How does a small protein grip a surface where negative charges sit right beside greasy side chains? That was the problem posed by this site on a DNA mimic protein DMP19 C-terminal domain-containing protein from Listeria. Its helices mix aspartates, which are costly to pull away from water, with methionines and leucines, which favor burial. All the structures and binding effects described here came from computation rather than measurement.

The target sequence: MTYDEFTELAQSFLKKDSEGQPLTNGEKLIVAQYTYEDYVPMDGILLTYYNFNAEMLDLLIEAYTKLDDKENLELIESFAKWAEKINRDEDYSTVMAKLSDEDLEFLDNISDNYPLGEEESYSNILLEE

The starting design, a 94-residue minibinder: MSERRRLRLSFREYRKLFREAAIDQMPPGEERTNARRMLEMFGREMIDELAEAGELPNPSPDEVDDEVRAAVGAAFLRLVDKYGDRLAAALAAR

In silico complex, binder last:
Amino acid sequence: MTYDEFTELAQSFLKKDSEGQPLTNGEKLIVAQYTYEDYVPMDGILLTYYNFNAEMLDLLIEAYTKLDDKENLELIESFAKWAEKINRDEDYSTVMAKLSDEDLEFLDNISDNYPLGEEESYSNILLEE
Amino acid sequence: MSERRRLRLSFREYRKLFREAAIDQMPPGEERTNARRMLEMFGREMIDELAEAGELPNPSPDEVDDEVRAAVGAAFLRLVDKYGDRLAAALAAR
């Protein structure tokens, strides 16, 4: 599907969720991919991780696994591994104060390269069970 | 008028320019690390503020040359003091 079609689909699921209707797992995968691909280029990977629930990162990994998107999967899994070192219960500002220059450079590298690809891959396969 | 000028570069492209043209040109040390923190925490706001003020160059991707890079870097540096104060306040909050 096109990016515009994907965006409309994801926004319809976000509306469904905001109205209190449960999402299927496939609908959650679509939302996770849309959310991270939309927010990371603007806010960076760490602030995006803080602004959404921790489960969304797991859903994103599942989404790229189903899509067989090896390059984006590698970036997101490397962030997830790095994130094991921080305490998500601490305030974002407290975590930021503790990060070394090397940590900040690592995060910038992910945020600058994610999402990878010349044409973003958007597929209904995520909705299939 | 509610129409906003649309940026022809993505926020990611501006963040990369801010880093390359300003932050990476700073000597290693606390000030550079704080500029990286500012970009991470406030980068979207800094882009929006510069764009609203008409102080952010708005090239297409194929128009990005050394002069544009320098102008974008200079725009970031004009906000460093303001956002440095915000960073200090944010890091001191308890």

The binder's first helix placed F11 against target M42, R12 against target P41 and D112, and R19 between target D108 and D112. Its second helix supplied most of the remaining interface, reaching from target D101 across M96 to D43, while L91 on its third helix rested on target A97. Each candidate carried one or more swaps in the binder and was compared with the parent, the best design up to that point.

Engineered into the starting design, R12F+R37F+M41I greatly loosened predicted binding. In the parent, R12 hydrogen bonded to the target backbone at D112 and Y114, R37 did the same at M96 and L99, and M41 nestled against target Y92, S93 and M96. Phenylalanine's side chain cannot make such bonds, which may have contributed, but the candidate could not be placed reliably and no single swap could be blamed.

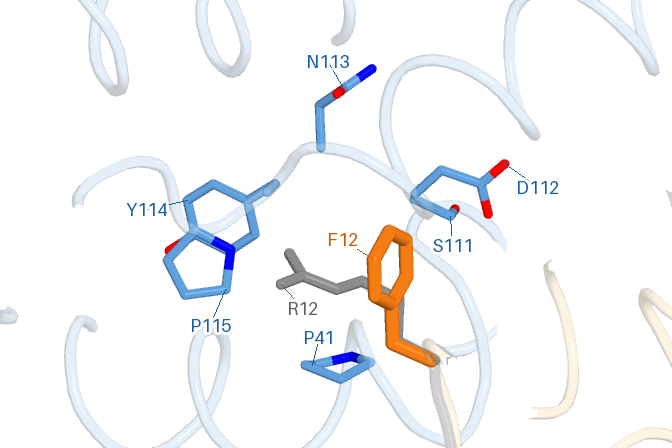
R12F laid onto the parent's pose near target P41, D112 and Y114, with the old side chain in gray, the new one in orange and target residues in blue. Each close-up shows one of several predicted models, with close polar atoms joined by dashes; the text goes by what most predictions agree on, which may be fewer bonds.

Predicted binding after E40R was far worse than the parent's. E40, on the second helix, lay against target M96 and close to the like charge of target D108, so a positive residue might have seemed a natural fit. No dependable pose emerged to explain the result. Perhaps arginine was too long to fit, or added too much positive charge among binder R36, R37 and R44.

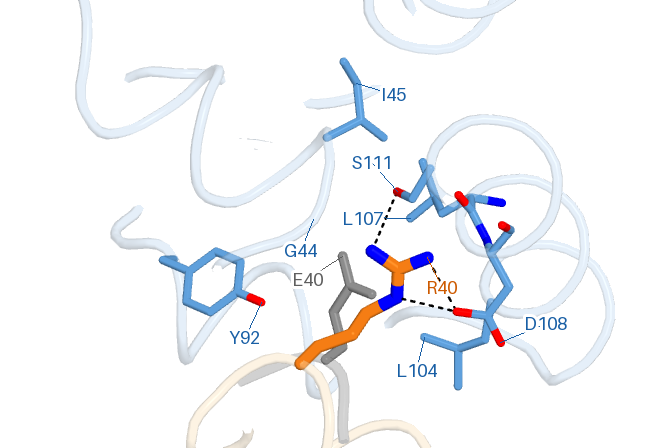
E40R beside target L104, L107, D108 and S111.

After F11S+T33L+A90Y, the computed affinity was lower. The swaps removed the ring that covered target M42 and the hydroxyl at the hydrogen bond to target D101, and added bulk where A90 had only grazed target S93. Any of these could have mattered, and the new contacts were uncertain.

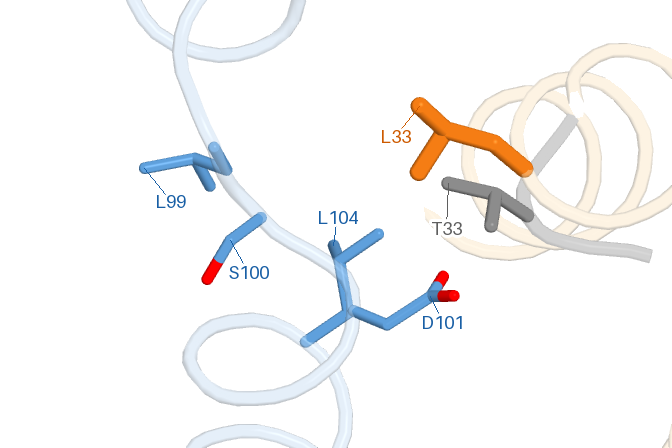
T33L beside target L99, S100, D101 and L104.

R15E rendered the binder much less potent in the predictions. R15, on the first helix, only brushed target P41, M42, D43 and G44, so its contacts hardly explained so large a loss. The candidate had no trustworthy pose, though an acid near target D43 would plausibly be repelled, on top of losing whatever arginine had supplied.

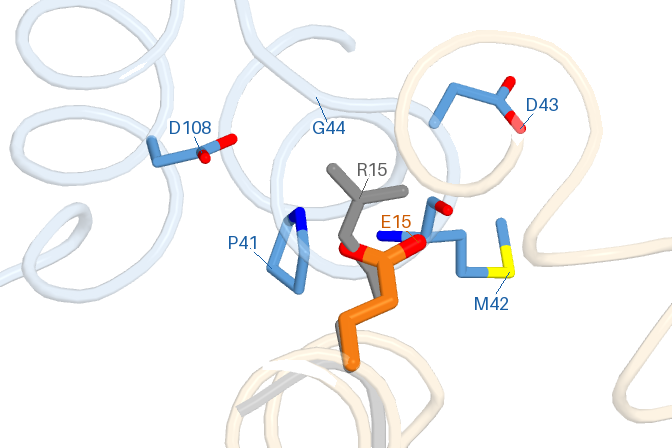
R15E laid onto the parent's pose near target P41, M42, D43 and G44.

Built into the parent, R15V also sharply weakened modelled binding. Valine brings no negative charge, so repulsion could not be the whole story at this position. With the pose again unresolved, the simplest inference was that arginine itself mattered, through its reach, charge or hydrogen bond donors.

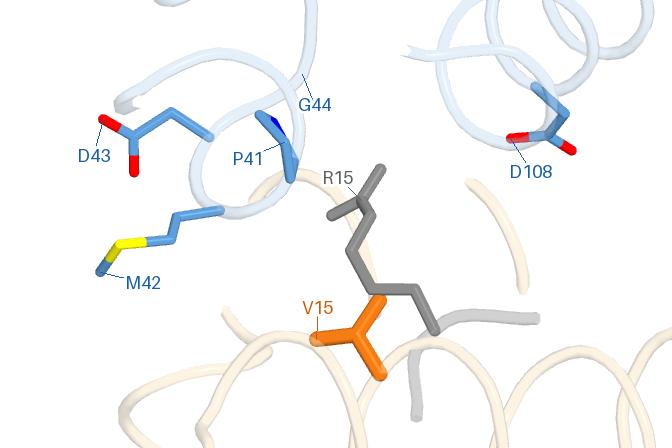
R15V beside target P41, M42, D43 and G44.

Computed binding after A70E was on par with that of the parent. Neither alanine nor glutamate made a lasting contact with the target from this spot on the third helix, which probably explained the indifference. The swap was not kept.

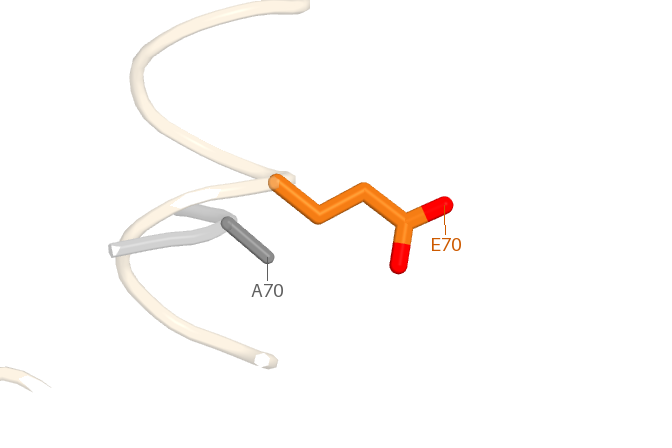
A70E, with no target residue close enough to be drawn.

After M41I+R44H+A90R, the predicted affinity was far lower. Binder R44 had done two jobs, leaning on target M42 and forming a salt bridge with target D43. Histidine is shorter and mostly uncharged, and branched isoleucine cannot bend as methionine does to fit against target Y92, S93 and M96. Both were plausible costs, but the pose was uncertain and neither could be separated from the effect of A90R.

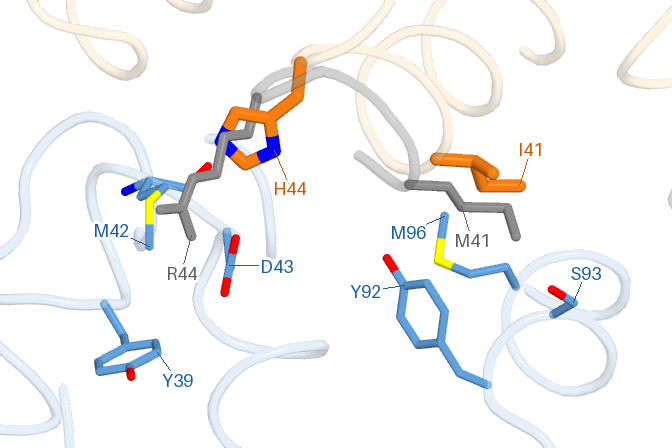
M41I and R44H beside target M42, D43, Y92, S93 and M96.

R12E left the binder less potent at binding the target, according to the calculations. R12 had lain against target P41 and D112 and hydrogen bonded to the nearby backbone. Glutamate's own contacts could not be established, but putting an acid next to target D112 was a likely source of the penalty.

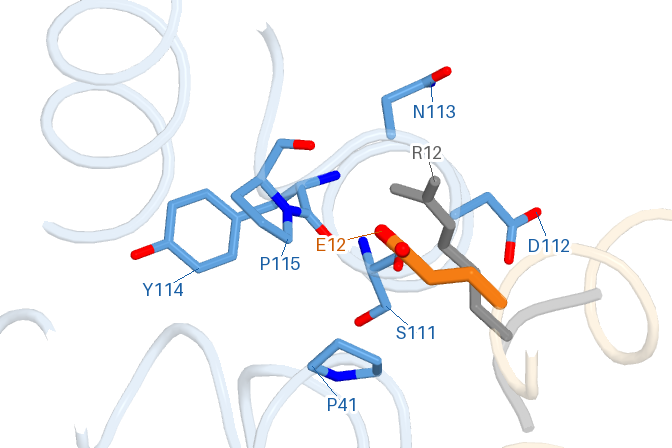
R12E beside target P41, S111, D112 and Y114.

Introduced together, R36F+R44L+A90S loosened predicted binding by a wide margin. In the parent, R36 formed salt bridges with target D101 and D108, and R44 formed one with target D43. Hydrophobic replacements might still touch target L104 and M42, but would offer those acids nothing. That reading stayed tentative, since the candidate lacked a reliable pose and position 90 changed too.

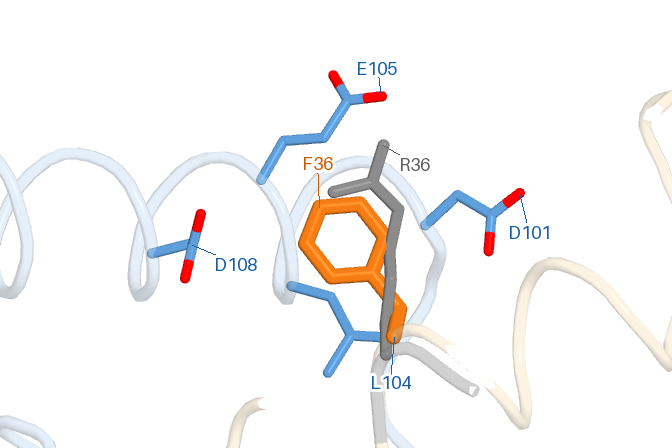
R36F beside target D101, L104, E105 and D108.

Modelled binding after E40W was about level with the parent's. Tryptophan kept the contact with target M96, spread onto G44, L107 and S111, and hydrogen bonded to D108. Binder R12 gained a backbone bond to target S111 and R37 reached target A97. Against that, R12 stopped packing against target P41, and the salt bridges from R32 to target D101 and from R36 to target D108 disappeared. The gains and losses seemed to cancel, and the starting design remained the parent.

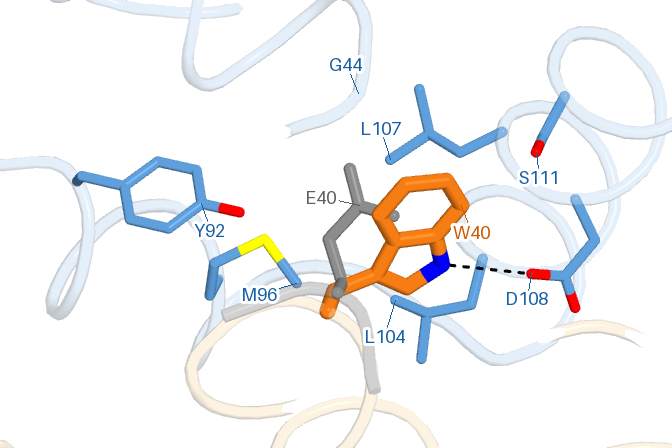
E40W beside target G44, M96, L107, D108 and S111.

After E40Q, the predicted affinity was much higher. Glutamine still lay against target M96, and it now hydrogen bonded to target D108 and the backbone of L104. Elsewhere, binder R37 picked up contact with target A97, while R12 lost its backbone-to-backbone bond with target P41. Glutamine is almost the same size as glutamate, but its neutral amide can donate hydrogen bonds. It probably turned a repulsion into an attraction without the bulk of tryptophan or the length and charge of arginine. This candidate became the parent.

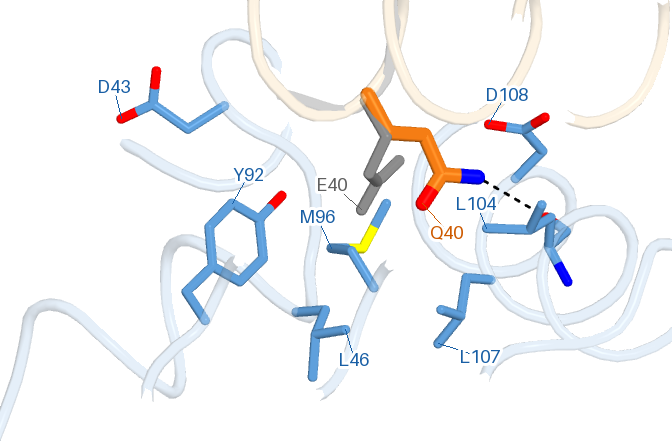
E40Q beside target M96, L104, L107 and D108.

R15G made the binder far less potent in the computed comparison. In the new parent, R15 hydrogen bonded to the backbone of target P41 and M42, whereas glycine made no persistent contact. Together with the glutamate and valine results, this suggested a need for a long hydrogen bond donor. Glycine may also have destabilized the helix.

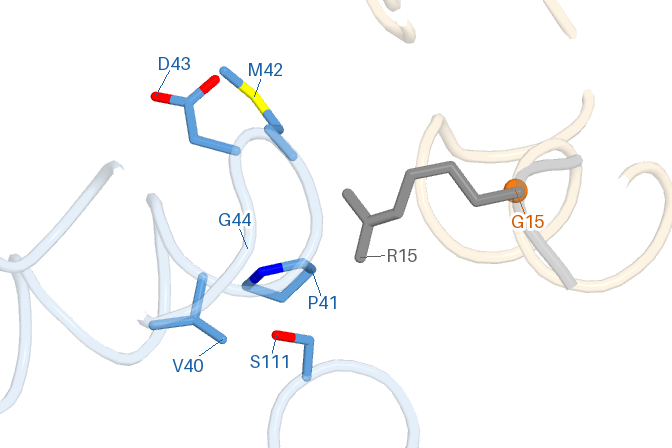
R15G beside target P41, M42, D43 and S111.

Engineered into the parent, L91Y preserved predicted binding. Leucine and tyrosine both rested on target S93 and A97, so the larger ring apparently had room but found nothing extra to hold. Leucine stayed.

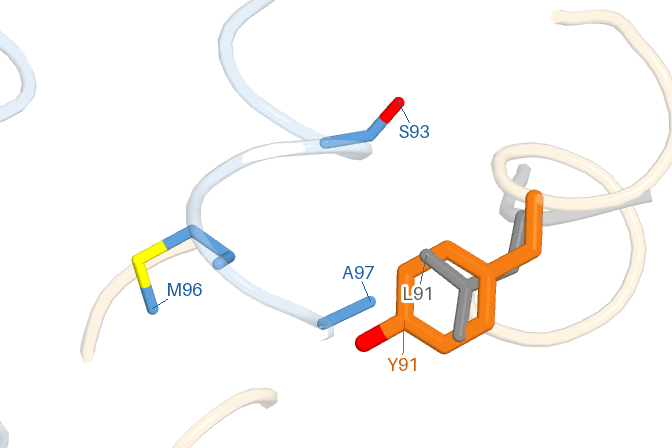
L91Y beside target S93, M96 and A97.

Computed binding after R12A+D48E+R94H was better than the parent's. Alanine gave up R12's bonds to the backbone of target D112 and Y114 and only skimmed the surface. Binder position 48 had no stable contact before or after, and H94, in a loop, touched target T94 just as arginine had. Meanwhile binder R15 gained a hydrogen bond to the backbone of target S111, although K16 lost its packing against target D112, R36 its packing against target L104, and R32 its salt bridge with target D101.

A smaller residue at 12 may have let R15 settle more fully, but the contacts did not clearly account for the gain, and none of the swaps was tested alone. All three were carried forward alongside E40Q.

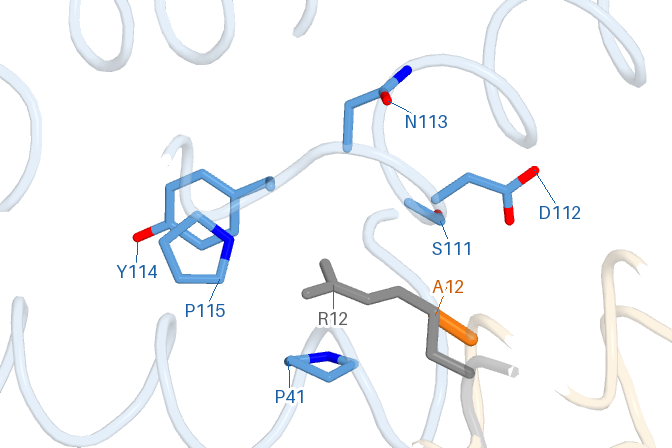
R12A beside target P41, S111, D112 and Y114.

After F11L, the modelled affinity was far lower. Leucine still touched target M42, but binder R15 lost its bond to target S111. The return of R32's salt bridge with target D101 and R36's contact with target L104 did not compensate. The broad aromatic ring probably covered M42, or held the first helix in place, in a way that a smaller side chain could not.

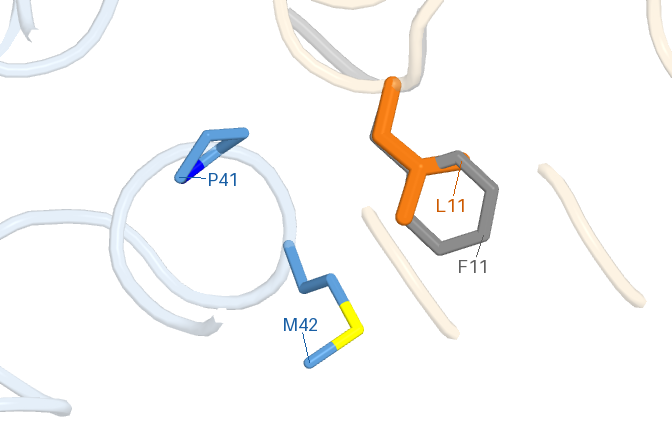
F11L beside target P41 and M42.

R15W+R37W+M41I was predicted to render the binder much less potent. The two arginines had tied it to the target backbone, R15 at P41, M42 and S111, and R37 at M96 and L99. A rigid tryptophan with a single donor would struggle to reproduce either network, though no credible pose was available to check. M41I again came with other swaps, leaving its own effect unknown.

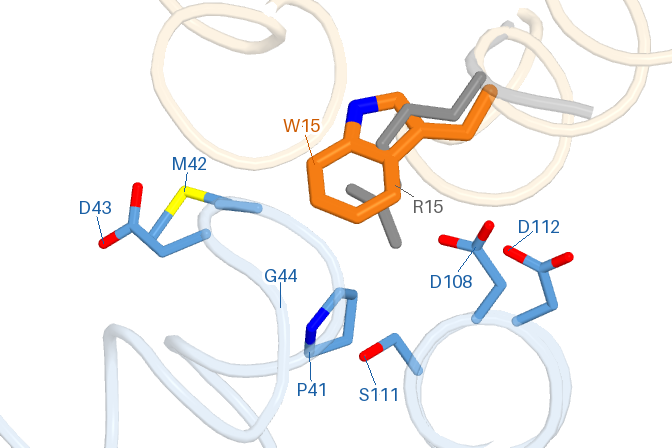
R15W laid onto the parent's pose near target P41, M42, D43 and S111.

Added to the parent, R36D+R44P+L91F severely weakened computed binding. The swaps removed the arginines paired with target D101 and D43, put an acid near the first of those, and placed a proline within the binder's second helix, where it would likely distort the backbone. The new arrangement was uncertain, but the earlier tolerance of tyrosine at 91 made L91F the least likely culprit.

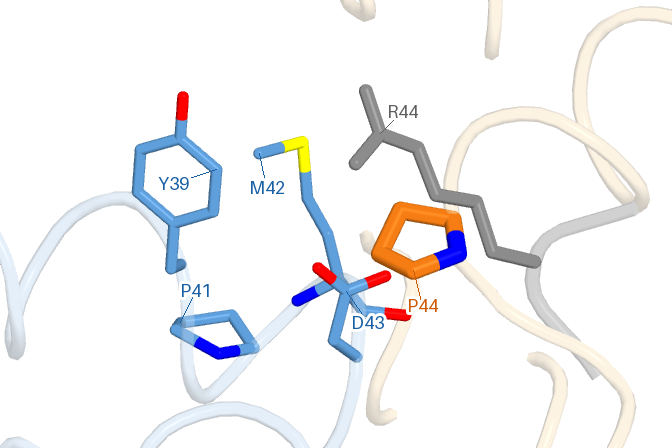
R44P laid onto the parent's pose near target Y39, P41, M42 and D43.

The best design in the series therefore carried R12A+E40Q+D48E+R94H. Its predicted binding was far better than that of the start, and its interface was modelled with confidence.

Its sequence: MSERRRLRLSFAEYRKLFREAAIDQMPPGEERTNARRMLQMFGREMIEELAEAGELPNPSPDEVDDEVRAAVGAAFLRLVDKYGDRLAAALAAH

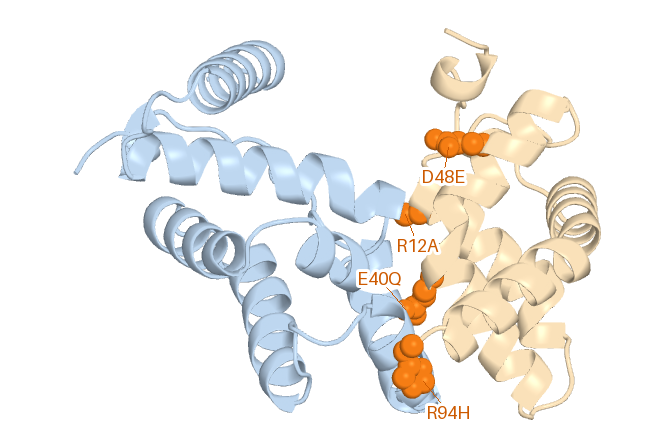
The whole final complex, with the target in pale blue, the binder in pale orange and the side chains that differ from the start as orange spheres.

For this target, the predictions favored a neutral, medium-sized hydrogen bond donor at binder position 40, where glutamine could lie on target M96 while bonding to D108 and the backbone of L104. They also favored arginine at 15, reaching the target backbone at P41, M42 and S111, and phenylalanine at 11 over target M42. Single swaps supported all three preferences.

The rest of the favored interface paired binder R19, R36 and R44 with the target's aspartates, T33 with target D101, R37 with the backbone of target M96 and L99, and a flexible M41 with the patch around target Y92 and M96. Evidence there was less direct, because R19 was never varied and the others changed only in groups. There was more freedom at binder position 91, which accepted leucine or tyrosine, and at 12, where alanine was part of an improved combination.

The predictions argued against acids at binder positions 12 and 15, either charge at 40, a smaller side chain at 11, and combinations that stripped the second helix of its interface arginines. Even on this acidic surface, they favored positive charge only in particular places, with a neutral amide and close hydrophobic packing in between.